A phenylalanine on a helix, surrounded by arginines, lysines and threonines, marked this site on a DUF3006 family protein from Halobacteriales. The binder was a nanobody of 120 residues. All structures and binding outcomes described here were computational predictions, and none came from an assay.

Target sequence: MIPDGRYVAVVDRIEDGLAAVIPESDDEALEELLVDPEALPQPARHADAVLDIVVADGELSEATYDAEETERRKETTQSRFDRLSKRPPKDEEDDEES

Starting nanobody: EVQLVESGGGLVQPGGSLRLSCAASGFTLRYYVVAWFRQAPGKEREFVAESFNADDLNYGASVVGRFTMSRDDSKNTVYLQMNSLRAEDTAVYYCAALDKFQADVGPVYWGQGTLVTVSS

Folding the sequences together gives this model.
Amino acid sequence: MIPDGRYVAVVDRIEDGLAAVIPESDDEALEELLVDPEALPQPARHADAVLDIVVADGELSEATYDAEETERRKETTQSRFDRLSKRPPKDEEDDEES
Amino acid sequence: EVQLVESGGGLVQPGGSLRLSCAASGFTLRYYVVAWFRQAPGKEREFVAESFNADDLNYGASVVGRFTMSRDDSKNTVYLQMNSLRAEDTAVYYCAALDKFQADVGPVYWGQGTLVTVSS
């Protein structure tokens, strides 16, 4: 059971009338919450949308779409892949053994 | 341990097709952005395609309309269907994965590559 509180979360998928919302803690995915898509803001009703959520009594009670963070994460991935396609980093390898 | 293994490469005639696979072990692929890259001898590594999820795909300009990326979550595997192949598509193809929840700082995992040769 996820503790009460505020979380950054990501919409994993929307299918068969349910949205799977994955809260994050310390950059790790927590157990998904299955919610009615109508509980999500309309612009966030798609995979990989980033939300700020409130959990109360193990349920999603509020959700706010973070469009800026949604775009930032996508741009971050693209930037990292761009570095890999033109010039691999020489002094800090992104595919290192960590 | 995290591992990606590409397969499906080989020799094919121009205009032909191949399907590449990238099988993941040690992690759940649905939580990763997966990309295909390729590198021809003496050239820089080139972006081919990426999949944020099953519905959010991007392709490099040189392959758009000819290559299709897909995934099978039950097999923890992504695929690259390559159609209408040309000599310029000859390269070693690599898959790479990046954890969506650690996009800023997480490691990029690489496969060993699979060779595709397009020759008449």

Residues are numbered sequentially along each chain, without an antibody numbering scheme. That phenylalanine, the target's F81, lay in a helical stretch running from R72 to K86, and strands bearing V10, D12, R13, I22, E24 and D48 completed the site. The nanobody met this surface with its three CDR loops and part of its framework. Each mutant carried one substitution and was compared with the reference, meaning the best design up to that point.

For V105T, in CDR3, the computation gave tighter binding. Valine and threonine alike only grazed the target's R80, so the position's own contacts did not explain the gain. Elsewhere, the binder's D104 formed a salt bridge with the target's R72, and binder D56 settled against target K74, while binder F52 left target T77. A small shift in the pose may have been responsible. This mutant became the reference.

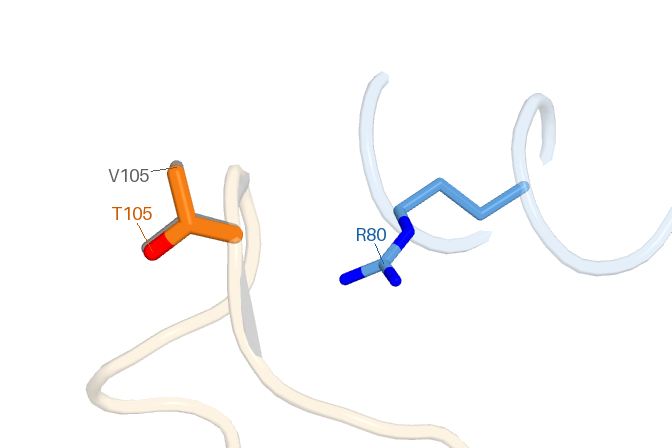
V105T beside the target's R80, with the old side chain in gray, the new one in orange and target residues in blue. Throughout, dashed lines are the polar contacts of just the one model drawn; the text follows the consensus of the predictions, so the two can differ.

As a variant of that reference, A103V in CDR3 was predicted to be a stronger binder. Alanine had offered only a backbone hydrogen bond to the target's R80. Valine kept it and also rested against R73 and T76, probably because its extra methyl groups reached the nonpolar parts of those side chains. The substitution was carried forward with V105T.

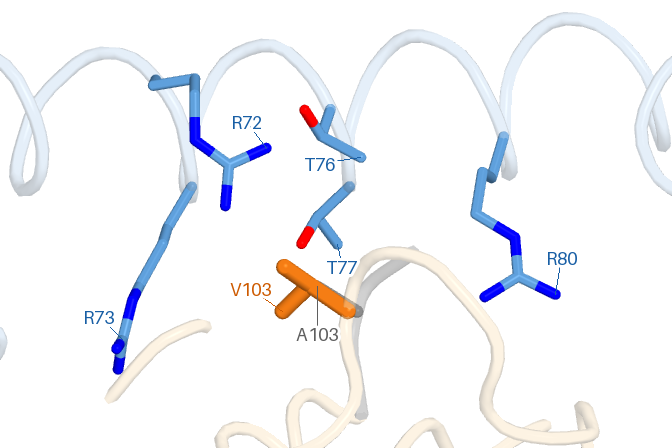
A103V among the target's R72, R73, T76, T77 and R80.

With G106P in CDR3, predicted binding went down sharply. Glycine had made a backbone hydrogen bond to the target's R80, whereas the mutant could not be placed reliably on the target. Proline restricts the backbone and lacks an amide hydrogen, so it may have been incompatible with the loop's shape.

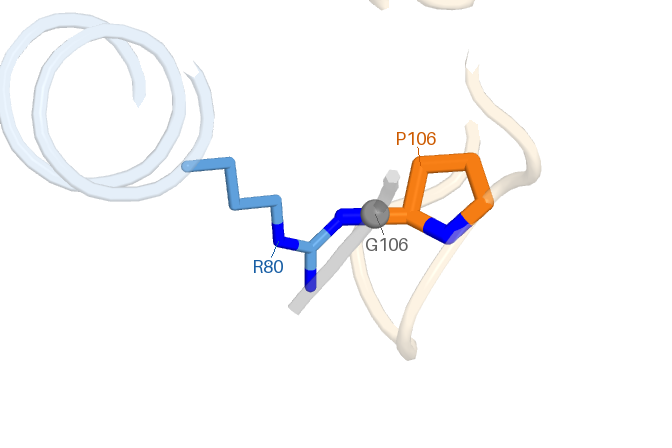
G106P and the target's R80.

The modelled consequence of R30Y, in CDR1, was a large loss. Arginine had formed a salt bridge with the target's D12, despite lying near the like charge of R13. Tyrosine still touched D12 but could not pair with its charge. The salt bridge was apparently worth more than relief from the neighboring repulsion.

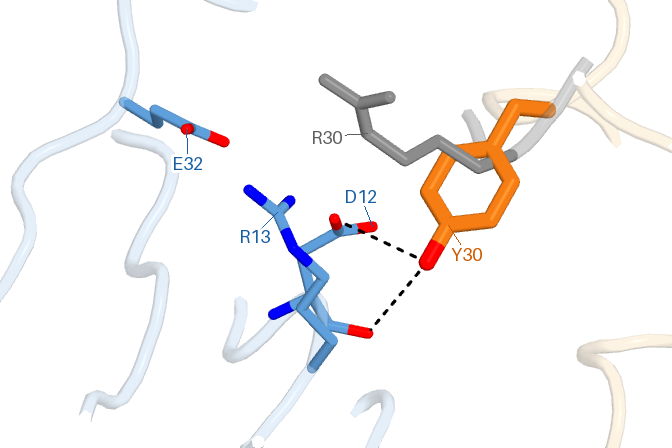
R30Y with the target's D12, R13 and E32.

For V33L in CDR1, the predicted verdict was a heavy loss. Valine had touched both T77 and F81 of the target. Leucine retained only T77, and the binder's E50 also lost its contact with F81. The longer side chain probably crowded this spot and disturbed the fit around the aromatic ring.

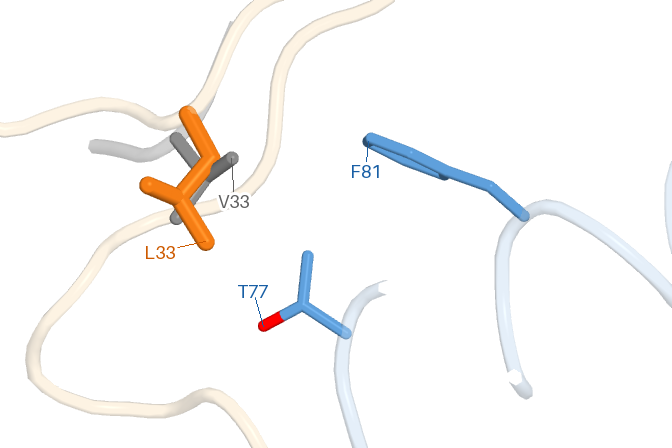
V33L next to the target's T77 and F81.

F52D, in CDR2, was expected to compromise binding severely. Phenylalanine had lain against the target's D48, K74 and T77. Aspartate gave up that packing and put a negative charge near D48, a likely source of repulsion. The binder's R45 also lost its hydrogen bond to the backbone of target L84, and binder E50 came away from target F81.

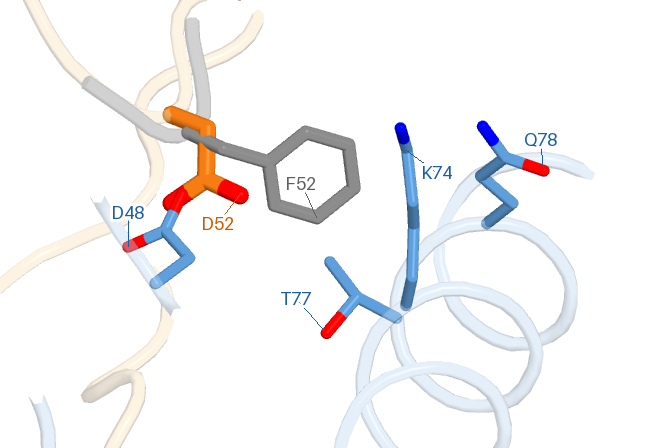
F52D with the target's D48, K74, T77 and Q78.

Weaker binding was computed for D104N in CDR3. Aspartate had formed a salt bridge with the target's R72, while asparagine merely brushed T76 and R80. Because the two side chains are nearly the same size, the comparison pointed to charge as the useful feature.

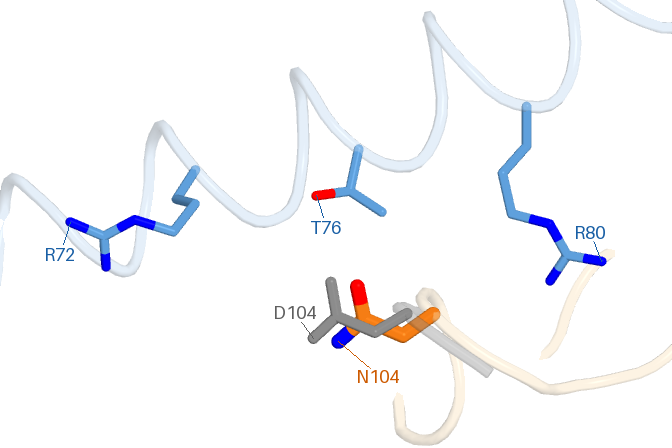
D104N near the target's R72, T76 and R80.

The CDR3 mutant G106K was a far weaker binder than the reference in the prediction. Lysine preserved the backbone hydrogen bond to the target's R80, so that bond alone was insufficient. Target F81 gained a contact with binder V108 and lost one with binder E50. Together with the proline result, this suggested a need for glycine's small size or backbone freedom, although a positive charge near R80 may have added to the cost.

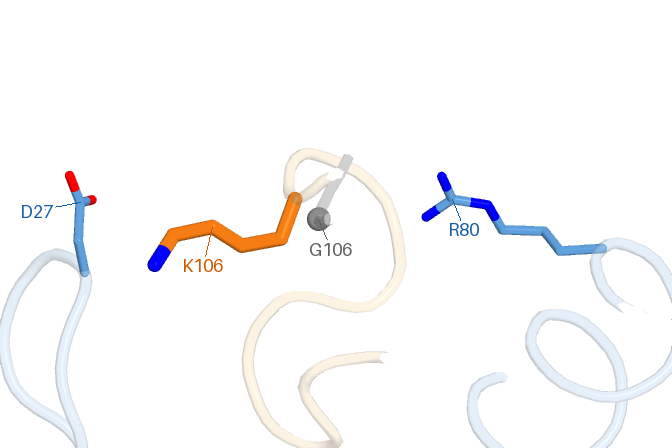
G106K with the target's D27 and R80.

When V103N was applied to CDR3, modelled binding fell steeply. Asparagine kept valine's contacts with the target's R73, T76 and R80, and added hydrogen bonds to T77 and the backbone of R73. The contacts therefore did not account for the loss. One possibility was that the new bonds failed to repay the cost of stripping water from a polar amide, a cost that alanine and valine avoided.

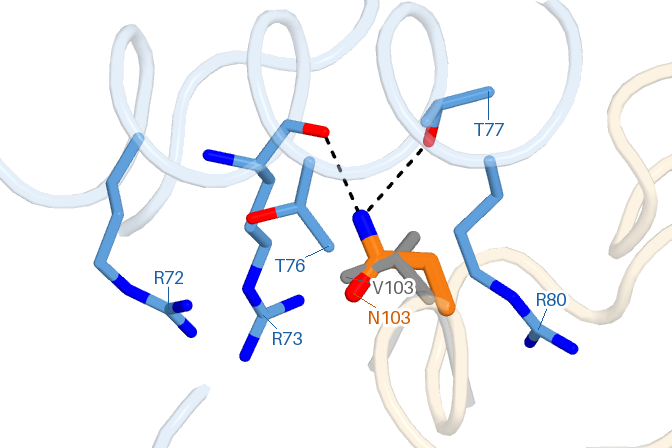
V103N among the target's R72, R73, T76, T77 and R80.

L98V, in CDR3, made no clear difference to predicted binding. Leucine had reached the target's T77, R80 and F81, and valine reached only F81. The binder's V103 picked up a contact with T77, perhaps compensating. The reference kept its leucine.

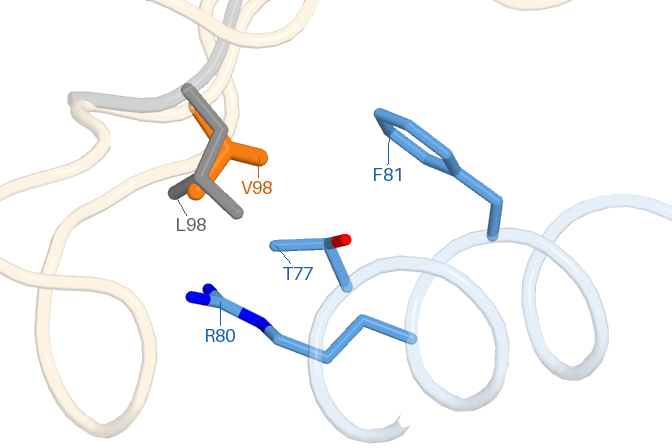
L98V facing the target's T77, R80 and F81.

The computed verdict on D56S, in CDR2, was neutral. Aspartate had formed a salt bridge with the target's K74 but also sat near the negative D48. Serine made a hydrogen bond to K74 and removed the like-charge pairing, so a weaker attraction may have been balanced by less repulsion. The substitution was not retained.

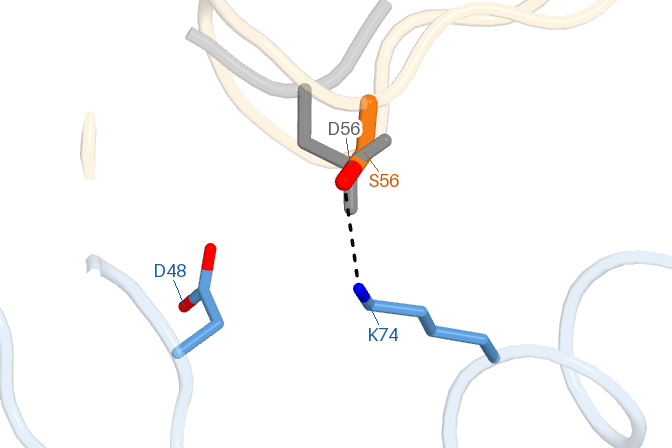
D56S with the target's D48 and K74.

N53E in CDR2 was predicted to impair binding badly. Asparagine had touched the target's A47 and D48 and formed a hydrogen bond with the latter. Glutamate kept only the A47 contact. Its carboxylate, normally unable to donate a hydrogen bond, was probably a poor partner for this acidic patch.

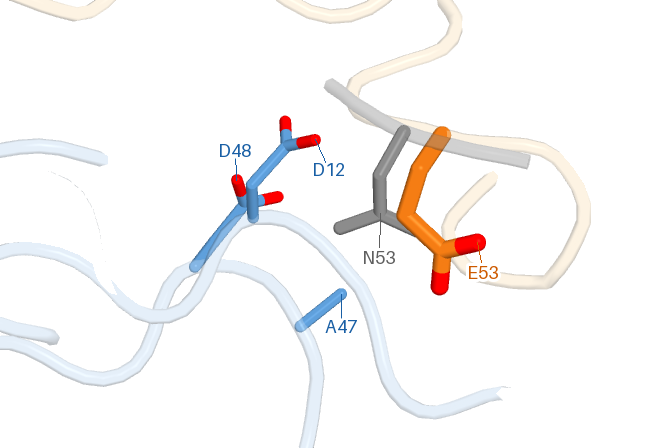
N53E near the target's D12, A47 and D48.

For Q102G, in CDR3, the calculation returned much weaker binding. Glutamine had rested on the target's D27 and made a hydrogen bond to its backbone, whereas glycine only skimmed R73 and T76. Binder D104 gained a backbone hydrogen bond to target R80, but binder N53 lost packing with target A47 and D48, as did binder F101 with target V10. Losing an anchor while gaining flexibility may have let the loop shift.

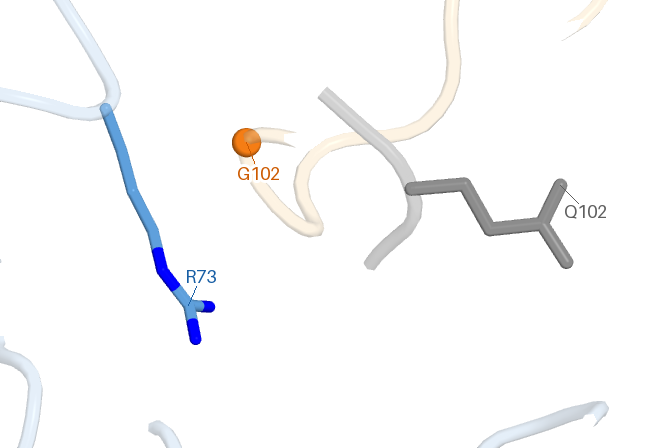
Q102G near the target's R73, with the old binder superimposed on the new pose.

Relative to the reference, the CDR2 mutant N53T was modelled as a weaker binder. Threonine made only slight contact with the target's A47 and D48 and lost the hydrogen bond to D48. Although its hydroxyl can donate such a bond, it probably lacked the reach. Neither replacement tried here reproduced what the asparagine amide did.

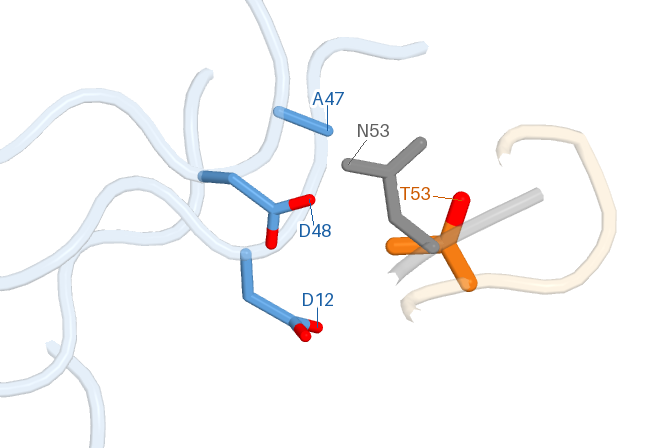
N53T near the target's D12, A47 and D48.

With V33A in CDR1, predicted binding went up. Alanine gave up valine's contact with the target's T77 but kept F81, and the binder's E50 gained a contact with target Q78. Alanine thus ranked above valine, and valine above leucine, suggesting that a smaller side chain let the helix seat more comfortably. V33A joined A103V and V105T in the new reference.

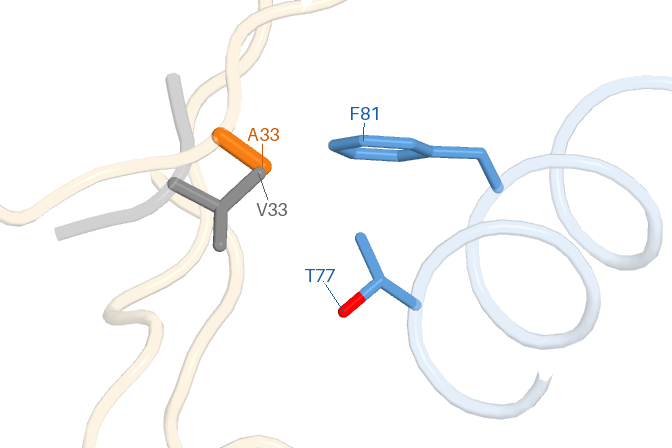
V33A next to the target's T77 and F81.

The expected consequence of L98S, in CDR3, was a loss. Serine still touched the target's F81, but replaced leucine's packing against T77 and R80 with a hydrogen bond to R80. Since valine had been tolerated earlier, nonpolar character seemed to matter more here than leucine's full length.

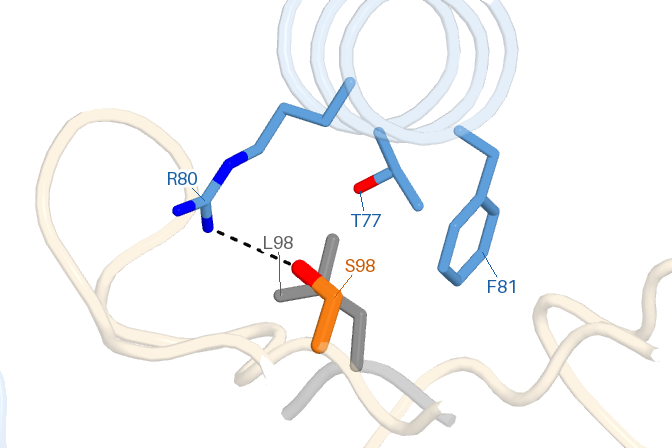
L98S facing the target's T77, R80 and F81.

For F52P in CDR2, the modelled verdict was a large loss. Phenylalanine had spanned the target's D48, R73, K74 and T77, while proline scarcely reached D48. Binder E50 also parted from target Q78 and F81, and binder D56 lost its salt bridge to target K74. As with aspartate, removing the broad ring seemed to unsettle neighboring contacts, and proline may also have distorted the backbone.

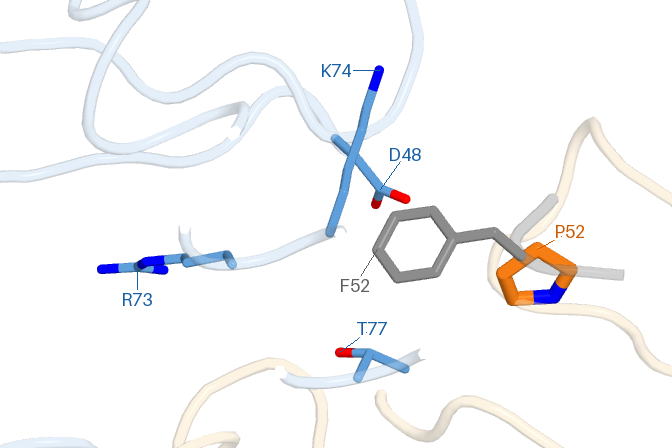
F52P with the target's D48, R73, K74 and T77.

K100P, in CDR3, was expected to damage binding greatly. Lysine had lain against the target's D48 and formed a salt bridge with it. No trustworthy arrangement of the complex emerged for the mutant. Proline removed the charge and constrained the loop at once, and the two effects could not be separated.

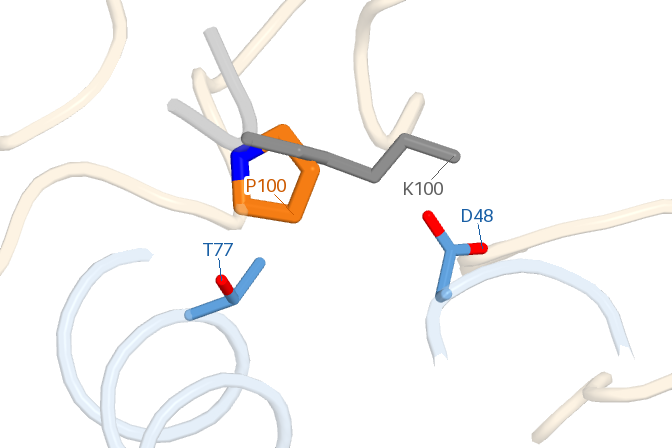
K100P near the target's D48 and T77, with the mutant superimposed on the earlier design's pose.

Essentially unaltered binding was computed for A35I in CDR1. Both residues touched the target's F81. The binder's R45 and F47 gained contacts along target S85 to R87, including a backbone hydrogen bond between F47 and K86. Meanwhile, binder F37, E50 and F52 lost contact with target F81, Q78 and D48, respectively. These changes apparently offset one another, and alanine stayed.

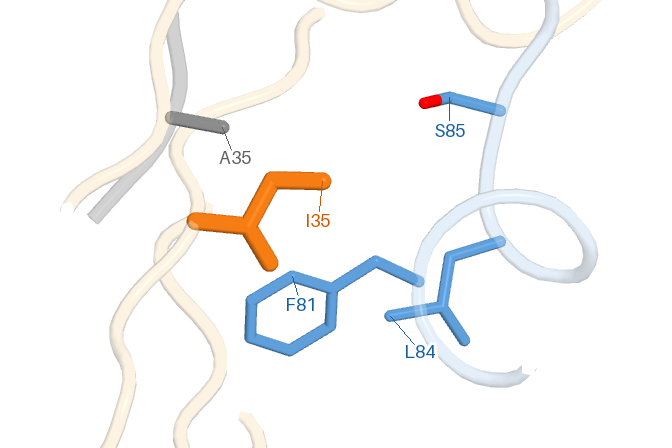
A35I with the target's F81, L84 and S85.

The best design overall carried V33A, A103V and V105T. It was predicted to bind far better than the starting nanobody, although confidence in its modelled interface was only moderate.

Final nanobody: EVQLVESGGGLVQPGGSLRLSCAASGFTLRYYAVAWFRQAPGKEREFVAESFNADDLNYGASVVGRFTMSRDDSKNTVYLQMNSLRAEDTAVYYCAALDKFQVDTGPVYWGQGTLVTVSS

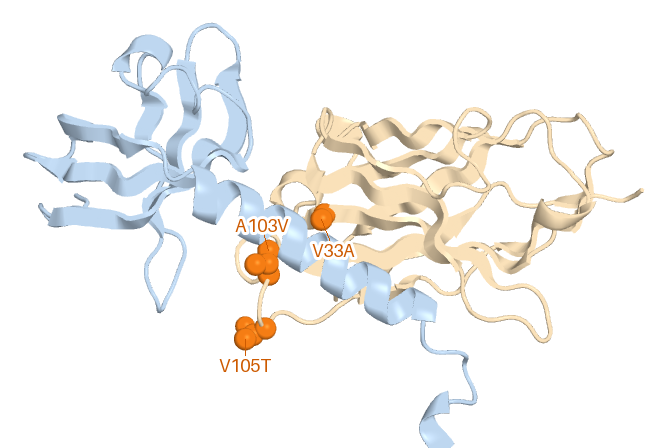
The whole final complex, with the target in pale blue, the binder in pale orange and side chains that differ from the start as orange spheres.

Taken together, the predictions favored a close, largely nonpolar fit along the target's helix. Around target F81, they preferred a small alanine at binder position 33, accepted leucine or valine at 98, and tolerated alanine or isoleucine at 35. Valine at binder position 103 suited target R73 and T76, and the ring of binder F52 covered the surface from target D48 to T77. The binder's F37, V108 and W110 against target L84, and its Y31 and F101 against target I22, also belonged to the interface but were never varied.

Around that core, the predictions favored specific polar partners: binder R30 for target D12, binder D104 for target R72, and binder N53 and probably K100 for target D48. In CDR3, they also favored glutamine at 102, glycine at 106 and, for less clear reasons, threonine at 105. Binder position 56 accepted either aspartate or serine opposite target K74. The changes to avoid in the binder, by these predictions, were extra bulk at 33, acidic residues at 52 or 53, proline at 52, 100 or 106, lysine at 106, and polar replacements at 98 or 103, even when they added hydrogen bonds.